Minibinder variants against a fungal BolA-like protein

The target is a fungal BolA-like protein: MRLLSRRAVLLRAAPRPSLPRPSSALQPPEHLNSAEADIFATLSSGLTPTALEVQDISGGCGSMYALSVTSEKFRGLSTVKRHRLVNEVLKGRVEKWHGLQVRCYLPEGK

The starting binder is: QSILELIFKELLKALQKPYKTISLTLEKGADIVRIIVDTGEMVYTFNIPKEEAEEFIKSLFSKLSPENRKKIEKSVKRVLKELKQ

Folding the sequences together gives this model.
């Protein structure tokens, strides 16, 4: 007796239904290291973002980060003022880093 | 492999593309020279320790295009003067 077909690739779990829930803070992605998770939590608390990405771009040294932040708090602010707001939320941390790259968006993508 | 060499390469790449503004500022309270490049979409910030800043800035300036040198030379002269007190 030989298995004719092992089509495990044909078995797909249906996506788990997502029920609407009361508004809650963003959940950090599982892949974040502890320093990235700390930055994620700090930005989540200070900016209430609807989307947030944090990445160490210094090869794990914790000295350079790339951020993408989507927040209603950026409405009415210029690019420079948005960047300043992010830096103020990160005050005490960002001064110890060697670099930061920031993109700041409104929820509609601007 | 030095973090400052990584910063140097990334900053040179950013300055070869269109950008809106660049600023250099001595942040005395934090003992850094801060370099900010605003491209309109992304803002880059680089923090150079004060003790390494003179060599870093002089090396950067020497590798910039003539156009980029002209844009920042006043800021470079000002910051280099401030680094001496």
């Amino acid at each position: 007796m030989r298995l004719l077909s092992r089509r495990a690739v044909l078995l797909r779990a249906a996506p788990r239904p997502s029920l609407p829930r009361p508004s809650s803070a963003l959940q950090p992605p599982e892949h974040l290291n502890s320093a990235e998770a700390d930055i994620f939590a700090t930005l989540s608390s200070g900016l209430t973002p609807t989307a947030l990405e944090v990445q160490d771009i210094s090869g794990g040294c914790g000295s350079m980060y790339a951020l993408s932040v989507t927040s209603e708090k950026f409405r009415g602010l210029s690019t420079v003022k948005r960047h300043r707001l992010v830096n103020e939320v990160l005050k005490g941390r960002v001064e110890k880093w060697h670099g930061l790259q920031v993109r700041c968006y409104l929820p509609e993508g601007k | 492999q030095s973090i400052l060499e990584l910063i140097f390469k990334e900053l040179l790449k950013a300055l070869q593309k269109p950008y809106k503004t660049i600023s250099l500022t001595l942040e005395k309270g934090a003992d850094i020279v801060r370099i900010i490049v605003d491209t309109g979409e992304m803002v880059y910030t680089f923090n150079i320790p004060k003790e390494e800043a003179e060599e870093f800035i002089k090396s950067l300036f020497s590798k910039l295009s003539p156009e980029n040198r002209k844009k920042i030379e006043k800021s470079v002269k000002r910051v280099l003067k401030e680094l001496k007190q």

All structures here are computer models, and every binding outcome is predicted from them rather than measured.

1. The starting binder, our first working design, receives G40D and T45I. Loop residue G40 hydrogen-bonds through its backbone to target T79, while T45, on the third strand, pairs backbone to backbone with target L100. Predicted affinity shows no real departure, so neither swap is kept. I45 preserves the pairing and adds side-chain contact with L100, but D40 leaves the target and binder N47 loses a backbone hydrogen bond to target H98. Gains and losses may cancel.

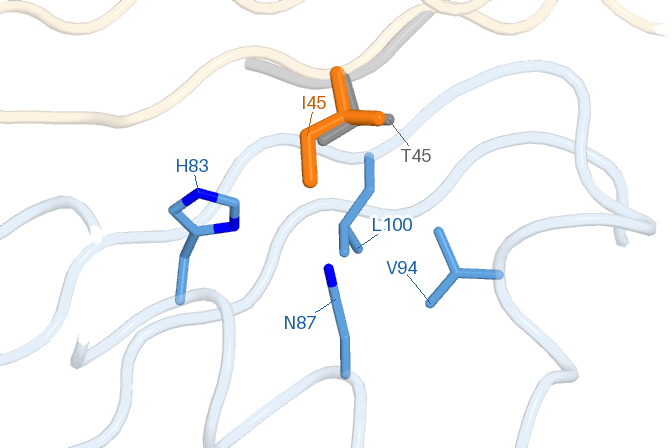
T45I near target H83, N87, V94 and L100, with the old binder laid onto the new pose, the old side chain gray, the new one orange and target residues blue. These views use one predicted model apiece and draw its polar contacts as dashes; a bond that most other predictions lack is treated as absent in the text.

2. L4E changes a first-helix residue with no lasting target contact, and D38E lengthens a second-strand residue that grazes target T79 and V80. Predicted affinity is unchanged, and the working design stands. E4 stays clear of the interface. The longer E38 settles against T79 and V80, but binder G40 loses its bond to T79, perhaps an even trade.

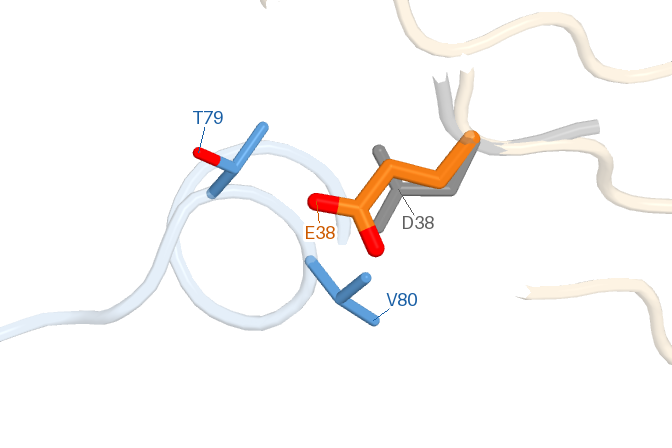
D38E beside target T79 and V80.

3. I7K replaces a first-helix residue lying against target M64 and H98, and Y44P a third-strand residue resting on target Q101. The binder is predicted to hold on far more loosely, and both are discarded. No reliable pose emerges, so any explanation rests on general chemistry. Proline lacks a backbone NH and could distort the pairing strand, while lysine brings charge to a largely nonpolar contact.

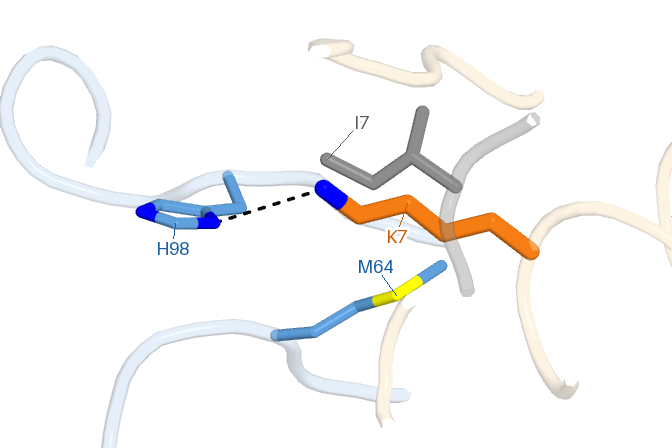
I7K with target M64 and H98.

4. G40Y alters the glycine bonded to target T79, and N47Y a third-strand asparagine that hydrogen-bonds to the backbone of target W97 and both pairs with and leans on H98. The prediction is a decline, and neither is kept. Y40 finds no partner, and binder E41 loses its hydrogen bond to target Y105. Y47 still pairs with H98 and reaches target N87 and G99, but gives up W97. The ring may be a poor substitute for a compact amide, though either swap could be responsible.

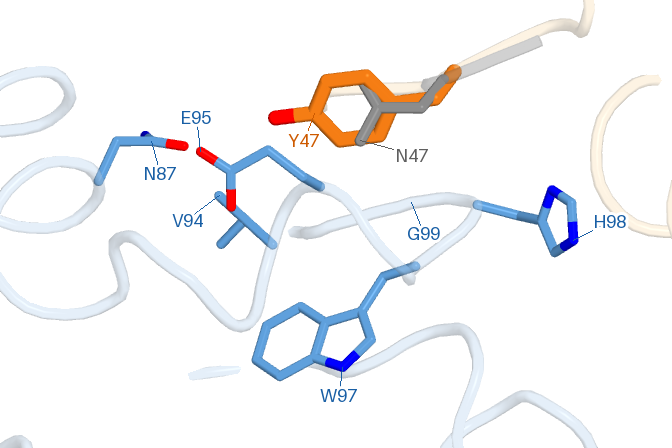
N47Y among target N87, V94, E95, W97, H98 and G99.

5. L6I and I7L exchange isomers in the first helix, where L6 touches target S58 and M64, and I7 touches M64 and H98. Computed affinity stays about level, leaving the working design as it is. L7 takes over the isoleucine's contacts, I6 retains only M64, and binder F46 slips off M64. This patch seems tolerant of small changes in hydrophobic shape.

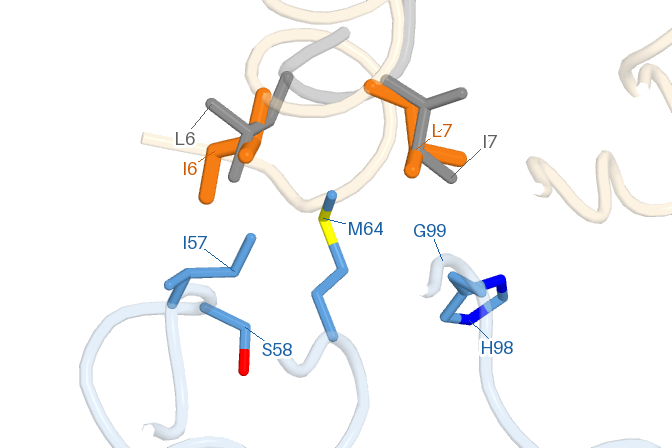
I7L and L6I with target I57, S58, M64, H98 and G99.

6. G40A and M42N both fall in the loop before the third strand, where G40 bonds to target T79 and M42 lies across target Q101 and R103. The modelled grip is looser, and the pair is dropped. A40 only brushes T79. N42 hydrogen-bonds to R103 but leaves Q101, and binder E41 loses its salt bridge to R103 and its bond to Y105. The new hydrogen bond probably cannot repay that disruption.

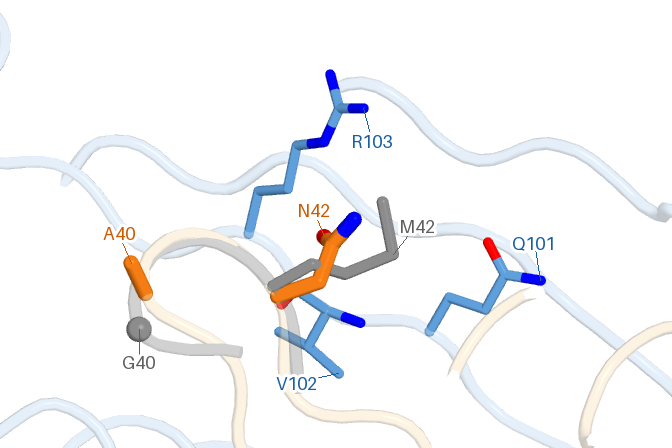
M42N and G40A with target Q101, V102 and R103.

7. E10R reverses the charge of a first-helix residue hydrogen-bonded to target Q101, and T45V removes the hydroxyl from the residue paired with target L100. Predicted affinity improves, and both swaps enter the working design. R10 only skims target I57, M64 and Q101. V45 keeps the pairing and meets target H83. Elsewhere, binder D38 contacts target T79, while the second strand engages target E95 through I32 and a salt bridge from R34. That broader footprint may explain the gain, but it cannot be assigned to either swap.

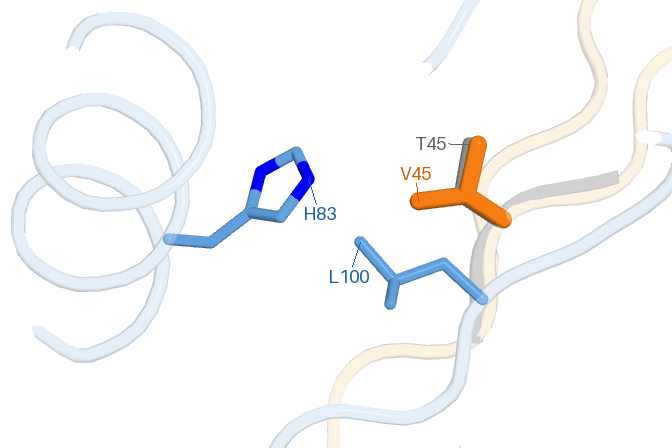
T45V with target H83 and L100.

8. I36T changes a second-strand residue that scarcely reaches target H83, and V43M a third-strand residue that touches H83 and pairs with target V102. The predicted affinity rises, and both are carried forward. T36 sits away from the target, while M43 keeps the pairing and lies against both H83 and V102. Its long, flexible side chain plausibly fills the space between the target's helix and strand, although the swaps are not separated. Binder V45 loses H83, D38 loses T79 and E41 loses Y105, so those contacts look dispensable.

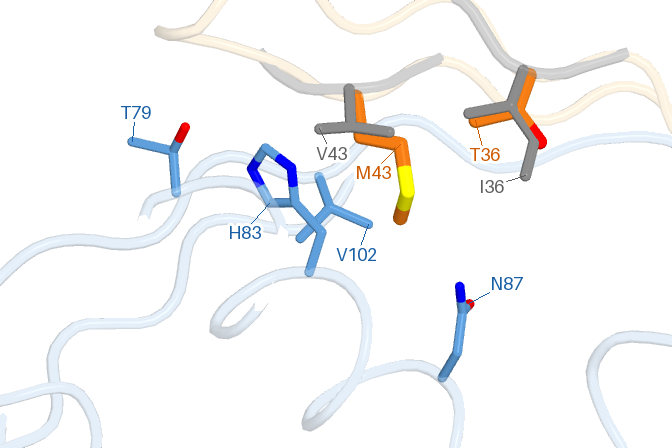
V43M and I36T with target T79, H83, N87 and V102.

9. I3L alters a first-helix residue against target M64 and H98, and R34D replaces the arginine salt-bridged to target E95. The binder is expected to hold on much more loosely, so neither survives. The model gives no trustworthy pose. An acid facing E95 would turn attraction into repulsion, which makes R34D the likelier cause, though I3L may contribute.

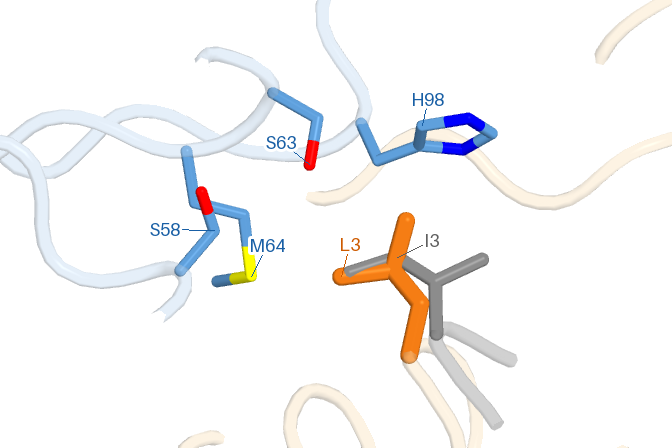
I3L with target S58, S63, M64 and H98.

10. I7S shrinks the side chain against target M64 and H98, and P49L replaces a third-strand proline that by now only grazes H98. The prediction shows no clear change, and the working design remains. S7 makes only glancing contact, L49 has none that persists, and binder A30 leaves target E95. Apparently the interface can do without a large hydrophobe at position 7.

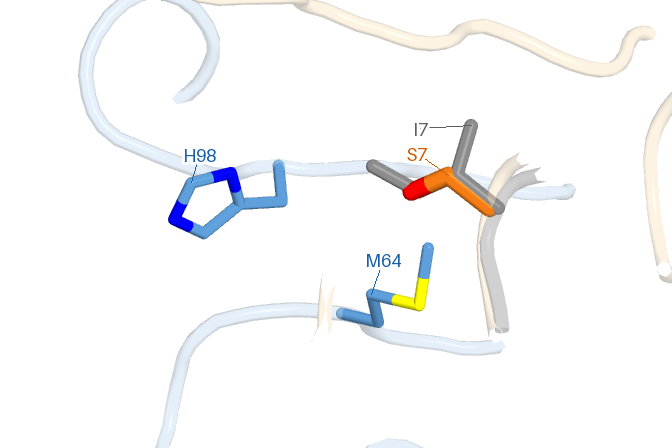
I7S with target M64 and H98, the old binder laid onto the new pose.

11. L6M changes a residue touching target M64, and comes with N47Y. In this working design, N47 hydrogen-bonds to the backbone of target V94 and W97 as well as pairing with H98. Predicted affinity falls sharply, and both are rejected. M6 still touches M64. Y47 keeps the pairing and lies against W97, H98 and G99, but the bonds to V94 and W97 disappear. Binder I3 also loses M64, and M43 loses its side-chain contact with V102. Both variants carrying N47Y decline, suggesting that ring contact cannot replace the amide's hydrogen bonds.

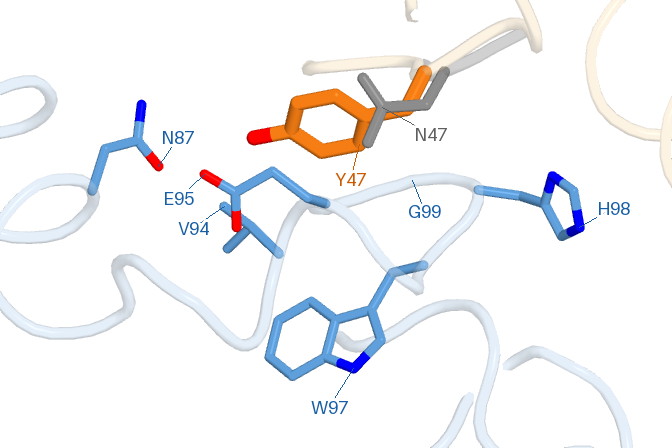
N47Y with target N87, V94, E95, W97, H98 and G99.

12. I7L is tried alone, at the position touching target M64 and H98. The modelled binder holds on about as tightly as the working design, and the swap is not adopted. Leucine makes the same contacts, as one might expect of an isomer. Binder V45 gains contact with target L100, while R10 loses a hydrogen bond to the backbone of target I57.

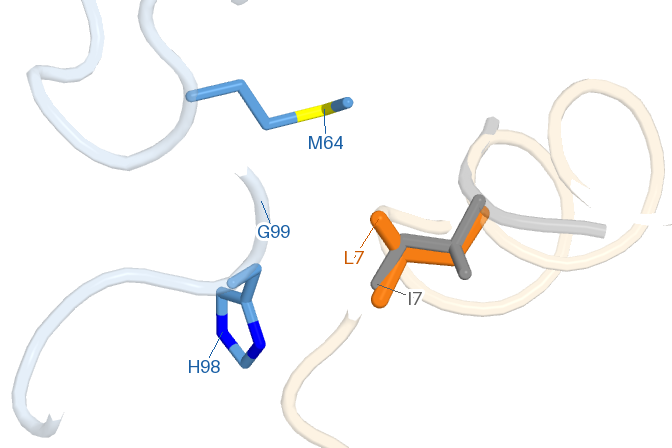
I7L with target M64, H98 and G99.

13. I7Q puts a polar amide in place of that isoleucine against target M64 and H98. Computed affinity is essentially the same, so I7 stays. Q7 rests on H98 and hydrogen-bonds to its backbone, but neither it nor binder I3 now touches M64. The polar bond may offset the lost hydrophobic contact.

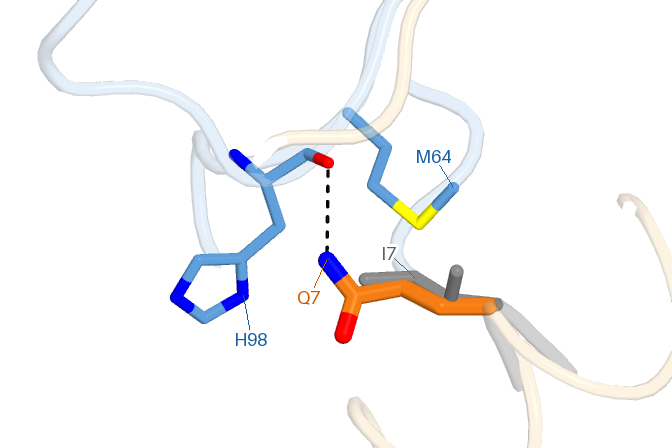
I7Q with target M64 and H98.

14. R34H and D38Y change second-strand residues: R34 forms the salt bridge with target E95, and D38 now hydrogen-bonds to target H83. Predicted affinity is greatly reduced, and the variant is set aside. Neither new residue holds a target contact, and binder A30 and M43 lose their close fit against target E95 and V102, respectively. Histidine is shorter than arginine and mostly neutral, and tyrosine may be too bulky to stand in for aspartate, so either could weaken this flank.

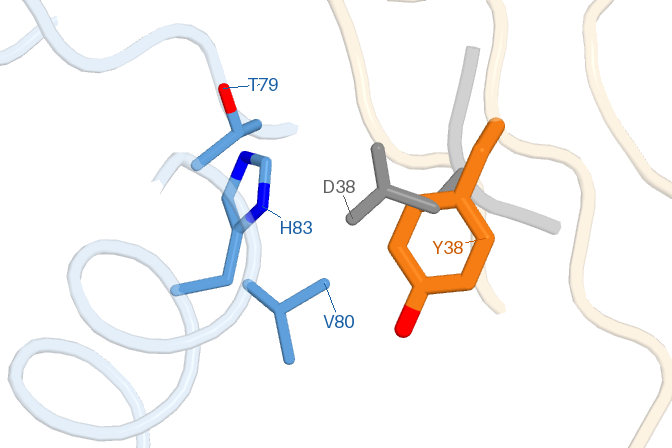
D38Y with target T79, V80 and H83.

15. I3Y and R34Y put tyrosines in place of the isoleucine against target M64 and H98 and the arginine bridging to target E95. The expected hold is far weaker, and neither is retained. Y3 keeps H98 but loses M64, while Y34 hardly reaches E95 and has no positive charge to offer it. Binder A30 also leaves E95. The missing salt bridge is a plausible cause, but the loss at position 3 is an alternative.

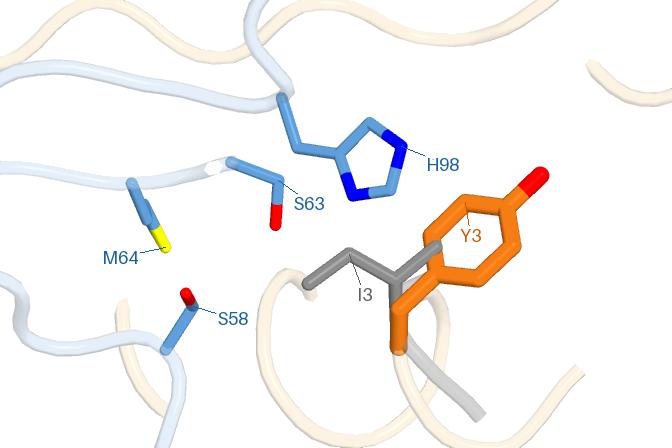
I3Y with target S58, S63, M64 and H98.

16. I3L and R34E revisit the same residues, I3 against target M64 and H98 and R34 bridging to target E95. The prediction is a decline, so the working design stands. L3 touches only H98, and both E34 and binder A30 are out of contact with E95. The drop is smaller than with I3L and R34D, perhaps because the longer glutamate can turn its charge away, or suits a strand better than aspartate does.

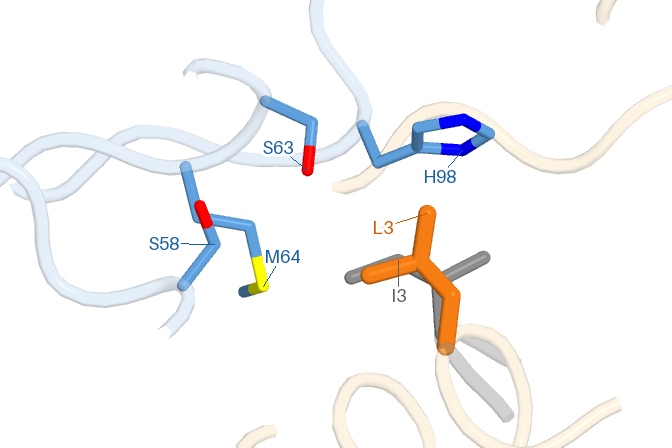
I3L with target S58, S63, M64 and H98.

17. Y44Q replaces the third-strand tyrosine resting on target Q101. Predicted affinity improves, and Q44 joins the working design. Here the gain belongs to a single swap, yet the contacts do not explain it, since Q44 rests on Q101 just as tyrosine did. A slimmer, flexible amide may simply sit more easily beside the target's glutamine.

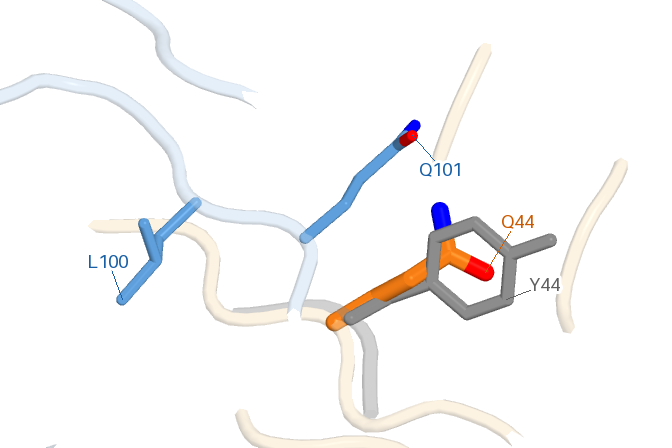
Y44Q with target L100 and Q101.

18. E52D shortens a second-helix residue that has no persistent contact with the target. The binder is predicted to hold on about as tightly as before, and E52 stays. D52 is likewise off the interface and carries the same charge, so the target probably sees little difference.

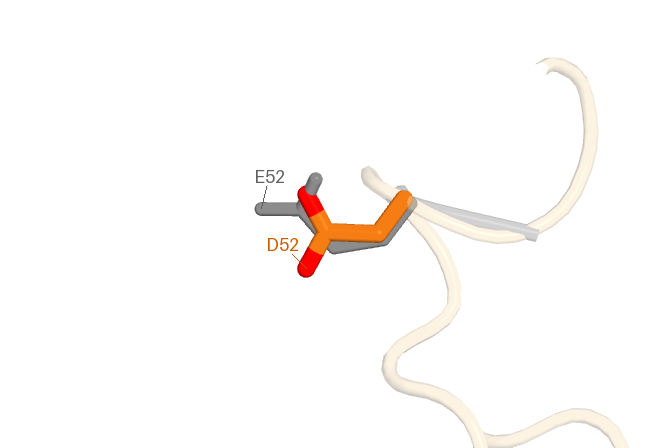
E52D, with no target residue near enough to be drawn.

19. I7L and G40D are combined. In the current model, I7 touches only target H98, and the G40 backbone bonds to target T79. The prediction is an improvement, and both are kept. L7 reaches M64 as well as H98, D40 merely brushes T79, and binder M42 loses target Q101. Regaining M64 may help, but I7L alone was neutral earlier, as was G40D with T45I, so the benefit may depend on the combination or on the swaps adopted since.

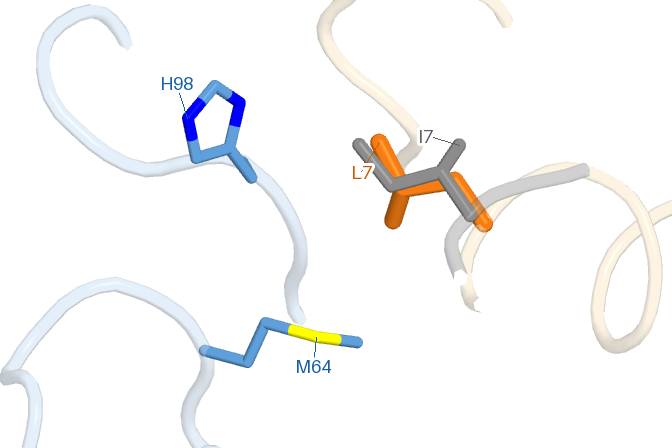
I7L with target M64 and H98.

That variant is the best of the run, with a confidently modelled interface and predicted binding far better than at the start. It carries I7L, E10R, I36T, G40D, V43M, Y44Q and T45V: QSILELLFKRLLKALQKPYKTISLTLEKGADIVRITVDTDEMMQVFNIPKEEAEEFIKSLFSKLSPENRKKIEKSVKRVLKELKQ

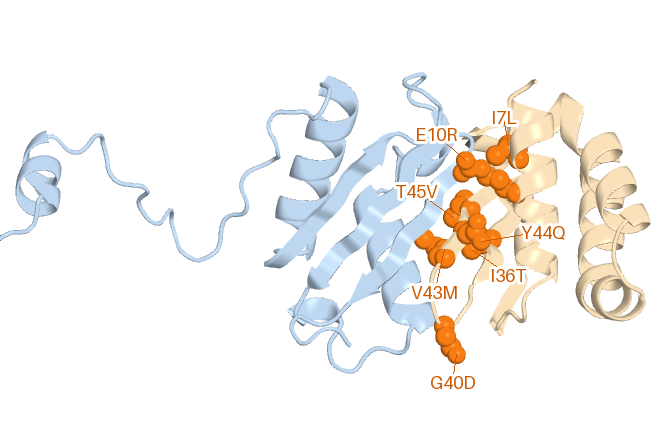
The whole final complex, with the target pale blue, the binder pale orange and side chains that differ from the start as orange spheres.

The predictions favor a binder that extends the target's sheet, with binder positions 43, 45 and 47 pairing backbone to backbone with target V102, L100 and H98. Along that strand they favor methionine at 43 against target H83, N87 and V102, a small hydrophobe such as valine at 45, and asparagine at 47 to reach the backbone of V94 and W97. Glutamine over tyrosine at 44 is the only gain traced to a single swap.

Around the strand, the models prefer complementary charges and polar partners: binder R34 for target E95, E41 for R103, and D38 for H83, with M42 also lying against R103. Aliphatic residues at binder positions 3, 6 and 7 cover target M64 and H98, although position 7 also tolerates serine or glutamine.

The predictions argue against proline within the pairing strand, tyrosine at 47, asparagine at 42, and replacing R34, whether with an acid or a ring. Each of these comes with a second swap, so the warnings are inferences, best supported at positions 34 and 47, where the declines recur.